# Interface mutations in an antibody Fv designed against ribosomal protein uL18

The starting design is an antibody Fv modelled against a helix and the adjoining strands of large ribosomal subunit protein uL18 from *Bacteroides fragilis*. All structures and binding effects described here are computed, not measured in a laboratory.

Target: MTTKIERRIKIKYRVRNKVSGTAARPRMSVFRSNKQIYVQIIDDLSGKTLAAASSLGMTEKLPKKEVAAKVGEIIAKKAQEAGITTVVFDRNGYLYHGRVKEVADAARNGGLKF

Starting design: VH: QVQLQESGPGLVKPSETLSLTCTVSGFSVDSGYWHWVRQAPGKGLEWLGVIYANGFTKYNTPFTSRLTISVDTSKNQFSLKLSSVTAADTAVYYCARSDTMGIEHWGQGTLVTVSS VL: EIVLTQSPDFQSVTPKEKVTITCRASQSVSFFLHWYQQKPDQSPKLLIKHATTLASGIPSRFSGSGSGTDFTLTINSLEAEDAATYYCQQDRSLPYTFGQGTKLEIK

Computed backbone of the complex, before any changes:
Amino acid sequence: MTTKIERRIKIKYRVRNKVSGTAARPRMSVFRSNKQIYVQIIDDLSGKTLAAASSLGMTEKLPKKEVAAKVGEIIAKKAQEAGITTVVFDRNGYLYHGRVKEVADAARNGGLKF
Amino acid sequence: QVQLQESGPGLVKPSETLSLTCTVSGFSVDSGYWHWVRQAPGKGLEWLGVIYANGFTKYNTPFTSRLTISVDTSKNQFSLKLSSVTAADTAVYYCARSDTMGIEHWGQGTLVTVSS
Amino acid sequence: EIVLTQSPDFQSVTPKEKVTITCRASQSVSFFLHWYQQKPDQSPKLLIKHATTLASGIPSRFSGSGSGTDFTLTINSLEAEDAATYYCQQDRSLPYTFGQGTKLEIK
């Protein structure tokens, strides 16, 4: 009965239950599609997105991992300009490798702690 | 479609406060980063400051003591107040929006003249 | 504060020719460099984001290149409507800064 999609949904909910963001330590959430990668920093108590970055609009032909690294660098810059230095990472049920890992590594190199 | 429109007095006396409002349509002021940029006649562009979704503001160094940027979510507007103006503050003032990559949306600009 | 220096300040050009405008940063801005076009009595318009990415609705004759401290805006085949002032802008570090501008006129 459990499909790959249903299993990923269950993992996503389980991770979400253990990971919640506040204003002091907001949640950095990653969403990945076949063509795009999106990152948000969310204060779950207020429901506000405090910073966001995505690959949307990037027309340059680059390896997907390089695009992910750029998005990670952007989100780290945007977050710190808004006074956010520490986050809780939420990989949304994706495995910690590939583009998801590249975003996280670039964000850490950019100065975010998580 | 995002549209931004500046409004406010076109003439301000020296030492008074310049006050402008940007009315936003097509998007919520709760989304994105909202900027003020000015351009003195015949001169280049000067970034004044920005307000973020969490209400945090950042101002260009010369303006930190005189500039206030604020948001009114009920009217979908954000505003600029620049105190103690002089003739050097005469410029076209633009409100603008960015999210991830550059400043994509600009108002049409409004000229504010500081004169007796 | 990061100073952006554009070259040239002014250029008179013939339609259909290739135009190159440069922007040099006083310290690295990585890829956080954007290009804007401003026609007389109009608002600035975003052309290139993050050094190389064409903004929505911008003709393909515009392109950007570079990273770090040296950046180039290229117009491959100039059209009459491209007469304008062009600005580079960095948002790597606060305060955000603009170059002094490059004015293009048509011969």

Binder residues are labelled HC (heavy chain) or LC (light chain); unlabelled residues belong to the target. Each chain is numbered sequentially.

On the helix, Glu81 accepts hydrogen bonds from HC Tyr52 and LC Tyr96, while LC Phe31 and LC Phe32 cover Glu73 and Ile74. HC Tyr33 and HC Thr100 reach the strand at Ala52 and Ala53. Each trial modifies the baseline, the best design so far.

## 1. HC Y52R, LC D91I, LC Y96G

The predicted effect of these mutations on binding is strongly unfavorable. No reliable complex emerges, so the new contacts are unknown. Removing both tyrosines that hydrogen-bond to Glu81 is a plausible cause.

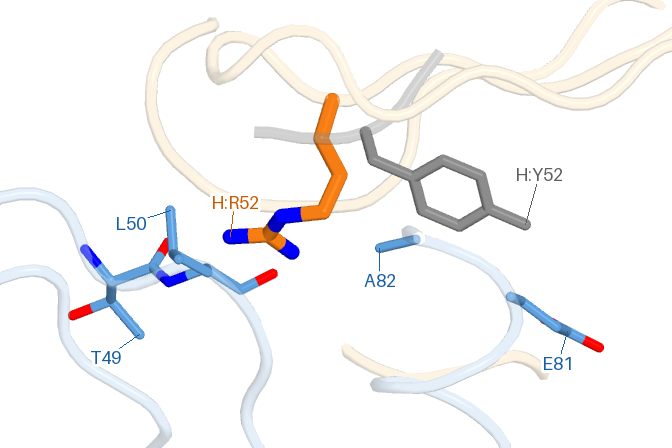
HC Y52R overlaid on the baseline pose, with the old side chain gray, the new one orange and target residues, including Glu81 and Ala82, blue. These views use one predicted model apiece and draw its polar contacts as dashes; the description keeps to bonds found in a majority of the models.

## 2. HC Y52F, HC T100E

This pair appears to leave predicted binding about the same and is not retained. HC Phe52 still rests against Glu81 and Ala82 but lacks the hydroxyl that bonded to Glu81. HC Glu100 keeps the Ala53 contact and adds hydrogen bonds to Ser54 and, through its backbone, Lys78. Loss and gain may cancel, or both may be small.

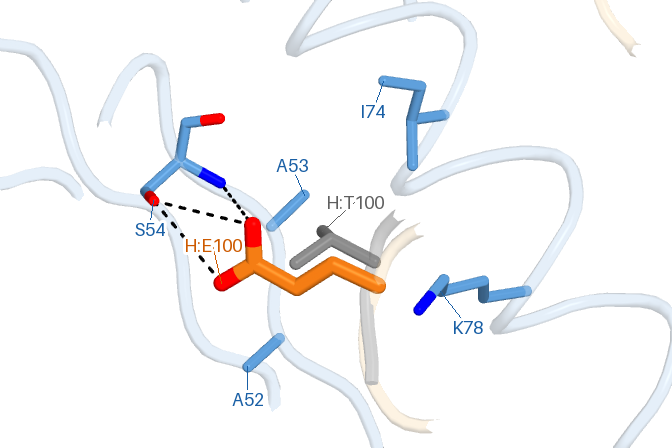
HC T100E near target Ala53, Ser54 and Lys78.

## 3. LC L54Y, LC Y96N

With these mutations, the Fv is expected to bind far worse, and its placement becomes uncertain. LC Leu54 only grazes Thr59 in the baseline, so suspicion falls on LC Asn96, probably too short to replace tyrosine against Glu81.

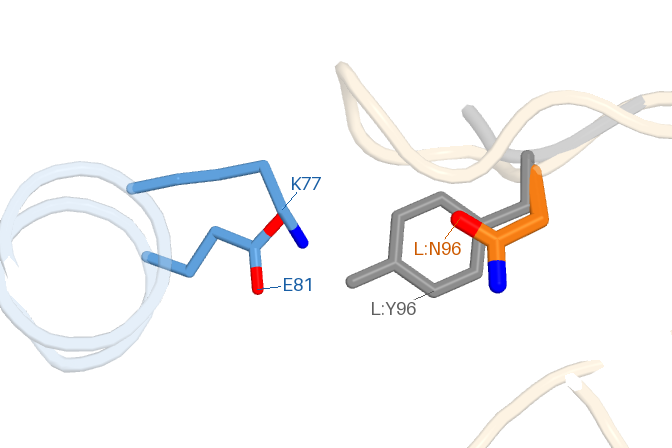
LC Y96N near target Lys77 and Glu81.

## 4. HC F56T, HC M101Y, LC F31I, LC D91Y

These substitutions greatly reduce predicted affinity and yield no dependable pose. They remove aromatic rings from the helix near Ile74 and Ala82, and add bulky tyrosines where the baseline meets Met58 and Lys77. Lost packing or crowding could be responsible.

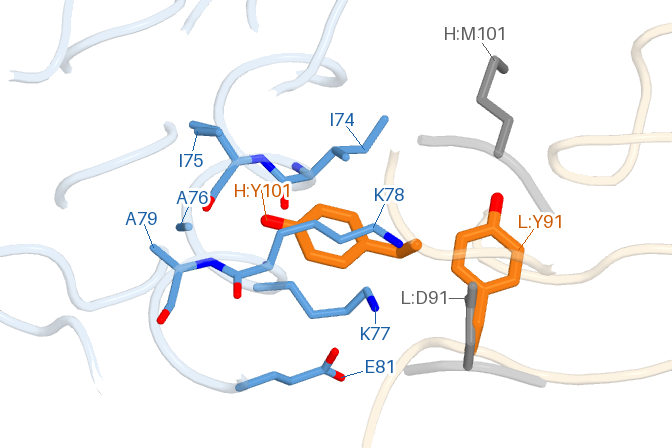
HC M101Y and LC D91Y overlaid on the baseline pose near target Ile74, Lys77 and Lys78.

## 5. HC F56I, LC T52R, LC D91L

What this set does is sharply reduce modelled binding, leaving the pose unresolved. In the baseline, HC Phe56 lies against Glu81 and Ala82, and LC Thr52 skims Glu60. LC Asp91 bonds to Lys77 through its backbone, but its charge may also suit that lysine as leucine cannot.

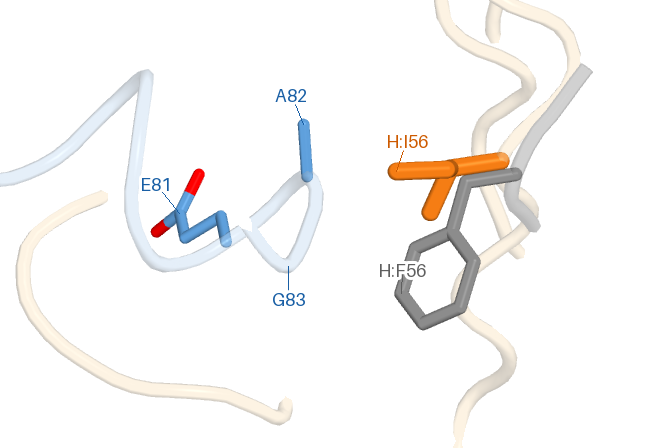
HC F56I overlaid on the baseline pose near target Glu81, Ala82 and Gly83.

## 6. HC Y33F, HC Y52F, LC Y96L

The computed effect of this combination is strongly unfavorable, with no trustworthy pose. It deletes three hydroxyls from residues that bond to the Ala52 backbone and Glu81. HC Y52F is tolerated in trial 2, which implicates the other mutations or the cumulative loss.

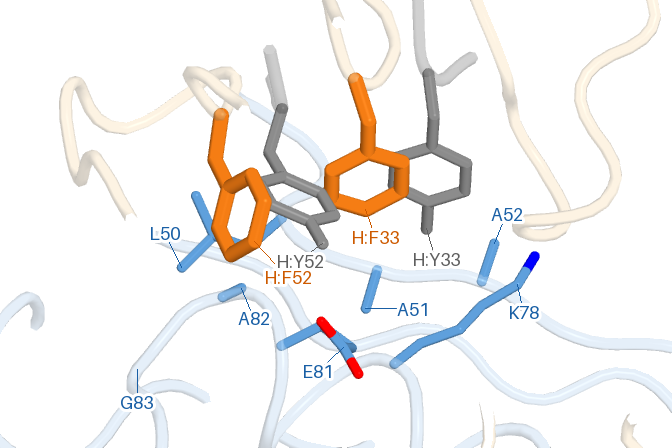
HC Y33F and HC Y52F near target Ala52, Lys78 and Glu81.

## 7. HC S98Y, LC Y96F

These mutations appear to impair predicted binding severely, and the Fv cannot be placed reliably. LC Phe96 preserves the ring but cannot hydrogen-bond to Glu81, suggesting that the hydroxyl matters. Added bulk at HC position 98, where serine just brushes Lys78, may also contribute.

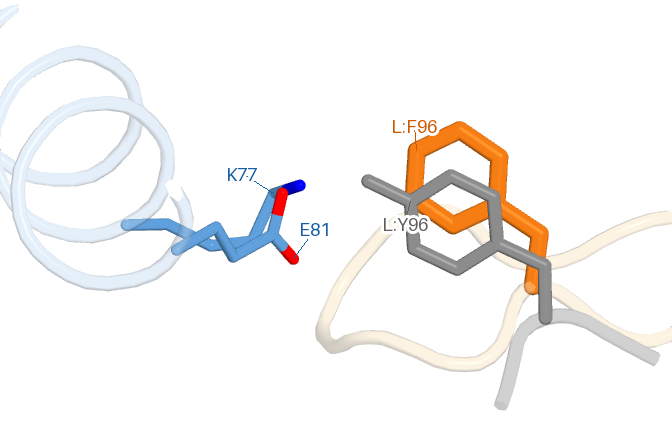
LC Y96F overlaid on the baseline pose near target Lys77 and Glu81.

## 8. HC Y52F, HC A53V, HC F56R, LC T53S

With these mutations, the Fv is expected to bind better, and it becomes the baseline. The larger HC Val53 turns a marginal contact into packing against Lys48 and Leu50. LC Ser53 bonds to the Thr59 backbone, and the LC Leu54 backbone also engages Thr59. HC Phe52 keeps its packing without the Glu81 bond, while HC Arg56 shifts to Gly83. The new strand and loop contacts plausibly explain the gain, although no mutation is isolated.

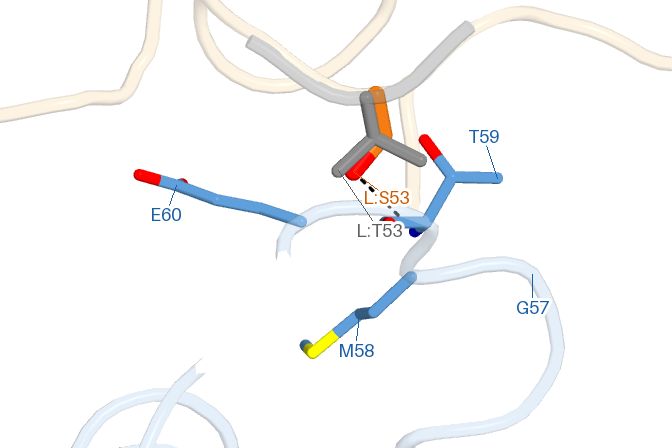
LC T53S beside the target loop from Gly57 to Glu60.

## 9. HC N54I, HC R56L, LC S53Y

These substitutions reduce predicted affinity. HC Ile54 and HC Leu56 both touch Ala82, but the asparagine's bond to its backbone disappears. LC Tyr53 reaches Met58, Glu60 and Lys70, while both Thr59 bonds and the HC Thr100 contact with Ala53 are lost. Tyrosine may be too large to sit closely against this loop.

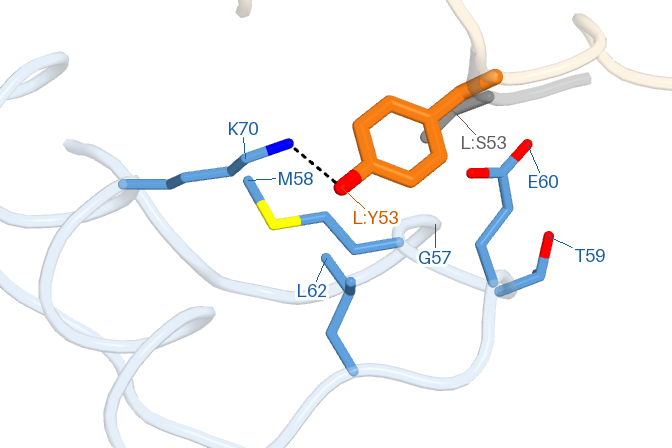
LC S53Y near target Met58, Thr59, Glu60 and Lys70.

## 10. HC Y33T, HC T100E, LC S30R

What this set does is strengthen modelled binding, and all three mutations carry forward. HC Thr33 gives up the tyrosine's packing against Lys78. HC Glu100 extends the Ala53 contact to Ala52 and bonds to the side chain and backbone of Ser54. LC Arg30 converts a hydrogen bond with Glu73 into a salt bridge. Since HC T100E brings no net gain in trial 2, its value may depend on its neighbors.

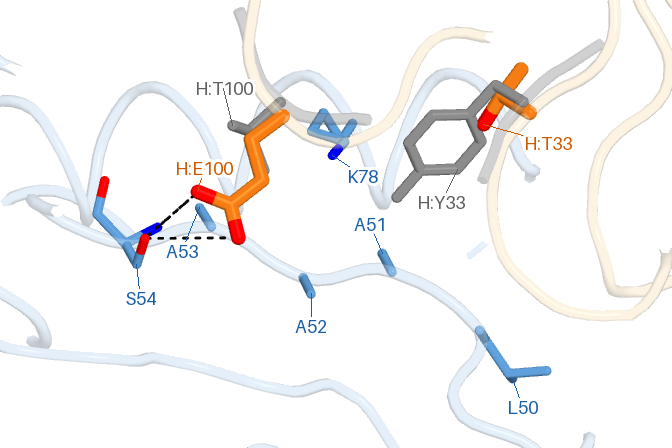
HC T100E and HC Y33T near target Ala52, Ser54 and Lys78.

## 11. HC K58Q, HC E100Y, LC R30H

The predicted effect of these mutations is strongly unfavorable. HC Tyr100 still bonds to Ser54, but not to its backbone, and LC His30 reduces the Glu73 salt bridge to a hydrogen bond. HC position 58 remains marginal to Glu81. These modest changes do not fully explain so large a drop, though losing negative charge near Lys78 may matter.

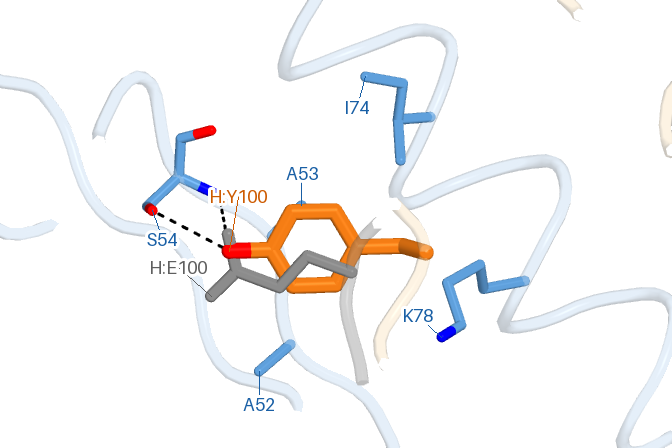
HC E100Y near target Ala53, Ser54 and Lys78.

## 12. HC G32A, HC S98E

This pair appears to improve predicted binding and joins the baseline. Where serine has no stable contact, the longer, acidic HC Glu98 forms a salt bridge with Lys78. LC Tyr96 also gains a bond to Lys77. The charge pair is the likelier cause, although HC Ala32, which makes no lasting target contact, could stiffen its loop.

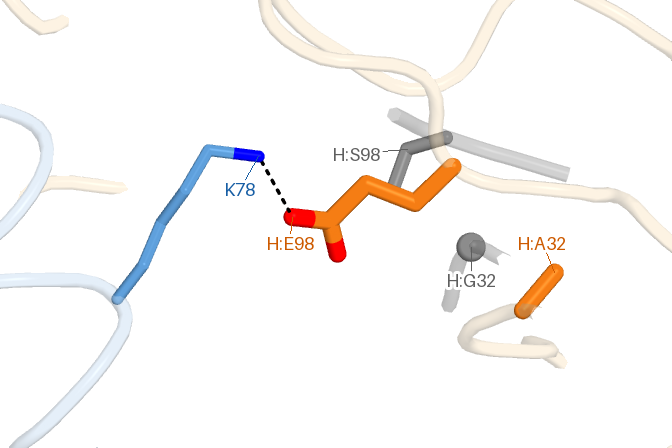
HC S98E and HC G32A with target Lys78.

## 13. HC N54I, LC S53N

With these mutations, the Fv is expected to bind about equally well, so the baseline stands. HC Ile54 exchanges the Ala82 backbone bond for hydrophobic contact with Leu50, Ala82 and Ile84. LC Asn53 loses the Glu60 bond but keeps the Thr59 backbone bond and adds one to its side chain. These look like even trades.

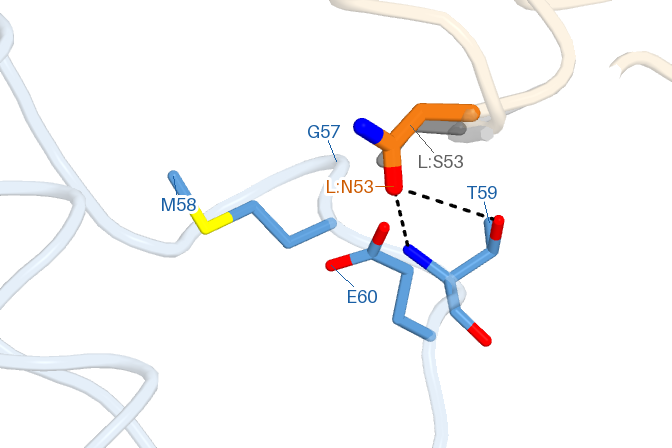
LC S53N near target Met58, Thr59 and Glu60.

## 14. HC V53A, HC R56N, HC E98Y

These substitutions reduce predicted affinity. HC Ala53 retains Leu50 but loses Lys48, and HC Tyr98 finds no steady partner. The salt bridges from HC Glu98 to Lys78 and LC Asp91 to Lys77 both vanish. New bonds, including one from HC Asn56 to the Ala82 backbone, apparently cannot compensate.

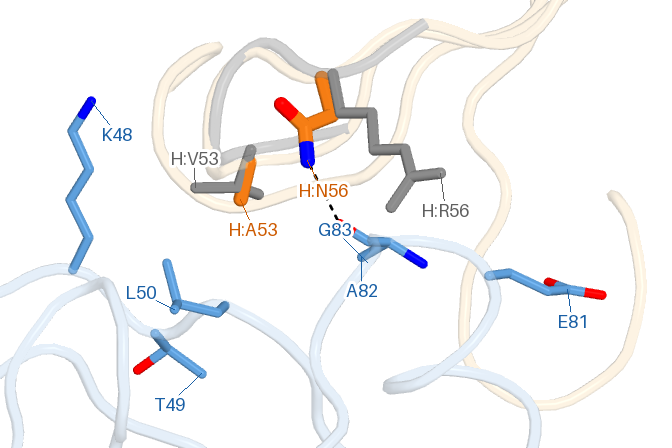
HC V53A and HC R56N near target Lys48, Leu50 and Ala82.

## 15. LC R30S, LC T52S

What this pair does is leave modelled binding essentially as it was, and it is not retained. LC Ser30 replaces the Glu73 salt bridge with a hydrogen bond, while LC Ser52 keeps the Glu60 bond and adds packing. That salt bridge therefore seems dispensable or readily offset.

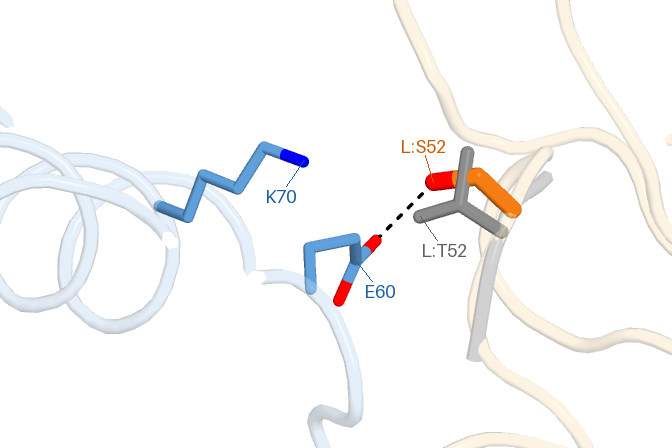
LC T52S near target Glu60 and Lys70.

## Final design and target preferences

The best design comes from trial 12 and is predicted to bind far better than the start, with a confidently modelled interface. It carries G32A, Y33T, Y52F, A53V, F56R, S98E and T100E on HC, and S30R and T53S on LC.

Final design: VH: QVQLQESGPGLVKPSETLSLTCTVSGFSVDSATWHWVRQAPGKGLEWLGVIFVNGRTKYNTPFTSRLTISVDTSKNQFSLKLSSVTAADTAVYYCAREDEMGIEHWGQGTLVTVSS VL: EIVLTQSPDFQSVTPKEKVTITCRASQSVRFFLHWYQQKPDQSPKLLIKHATSLASGIPSRFSGSGSGTDFTLTINSLEAEDAATYYCQQDRSLPYTFGQGTKLEIK

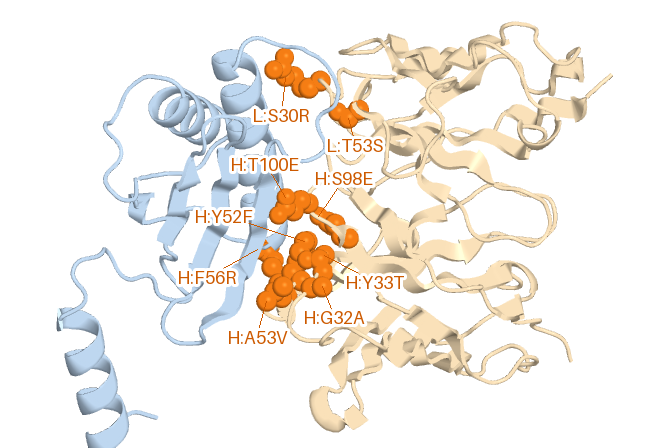
The final complex, with the target pale blue, the binder pale orange and side chains that differ from the start as orange spheres.

Because mutations are always tested in groups, individual preferences remain inferences. On the helix, the predictions favor acids facing the lysines: HC Glu98 at Lys78 and LC Asp91 at Lys77. Aromatic rings supply the packing, with LC Phe31 and LC Phe32 over Ile74, and HC Phe52 and the hydrogen-bonding LC Tyr96 against Glu81.

Along the strands, they favor a compact hydrophobe, HC Val53, against Lys48 and Leu50, and a hydrogen-bond acceptor, HC Glu100, at Ser54. The Thr59 loop suits a small polar residue, serine or asparagine, at LC position 53.

The predictions argue against replacing LC Tyr96 or LC Asp91, since every variant that does so loses a reliable pose. They also discourage tyrosine at HC positions 98 and 100 and LC position 53, where it appears only in designs with weaker predicted binding.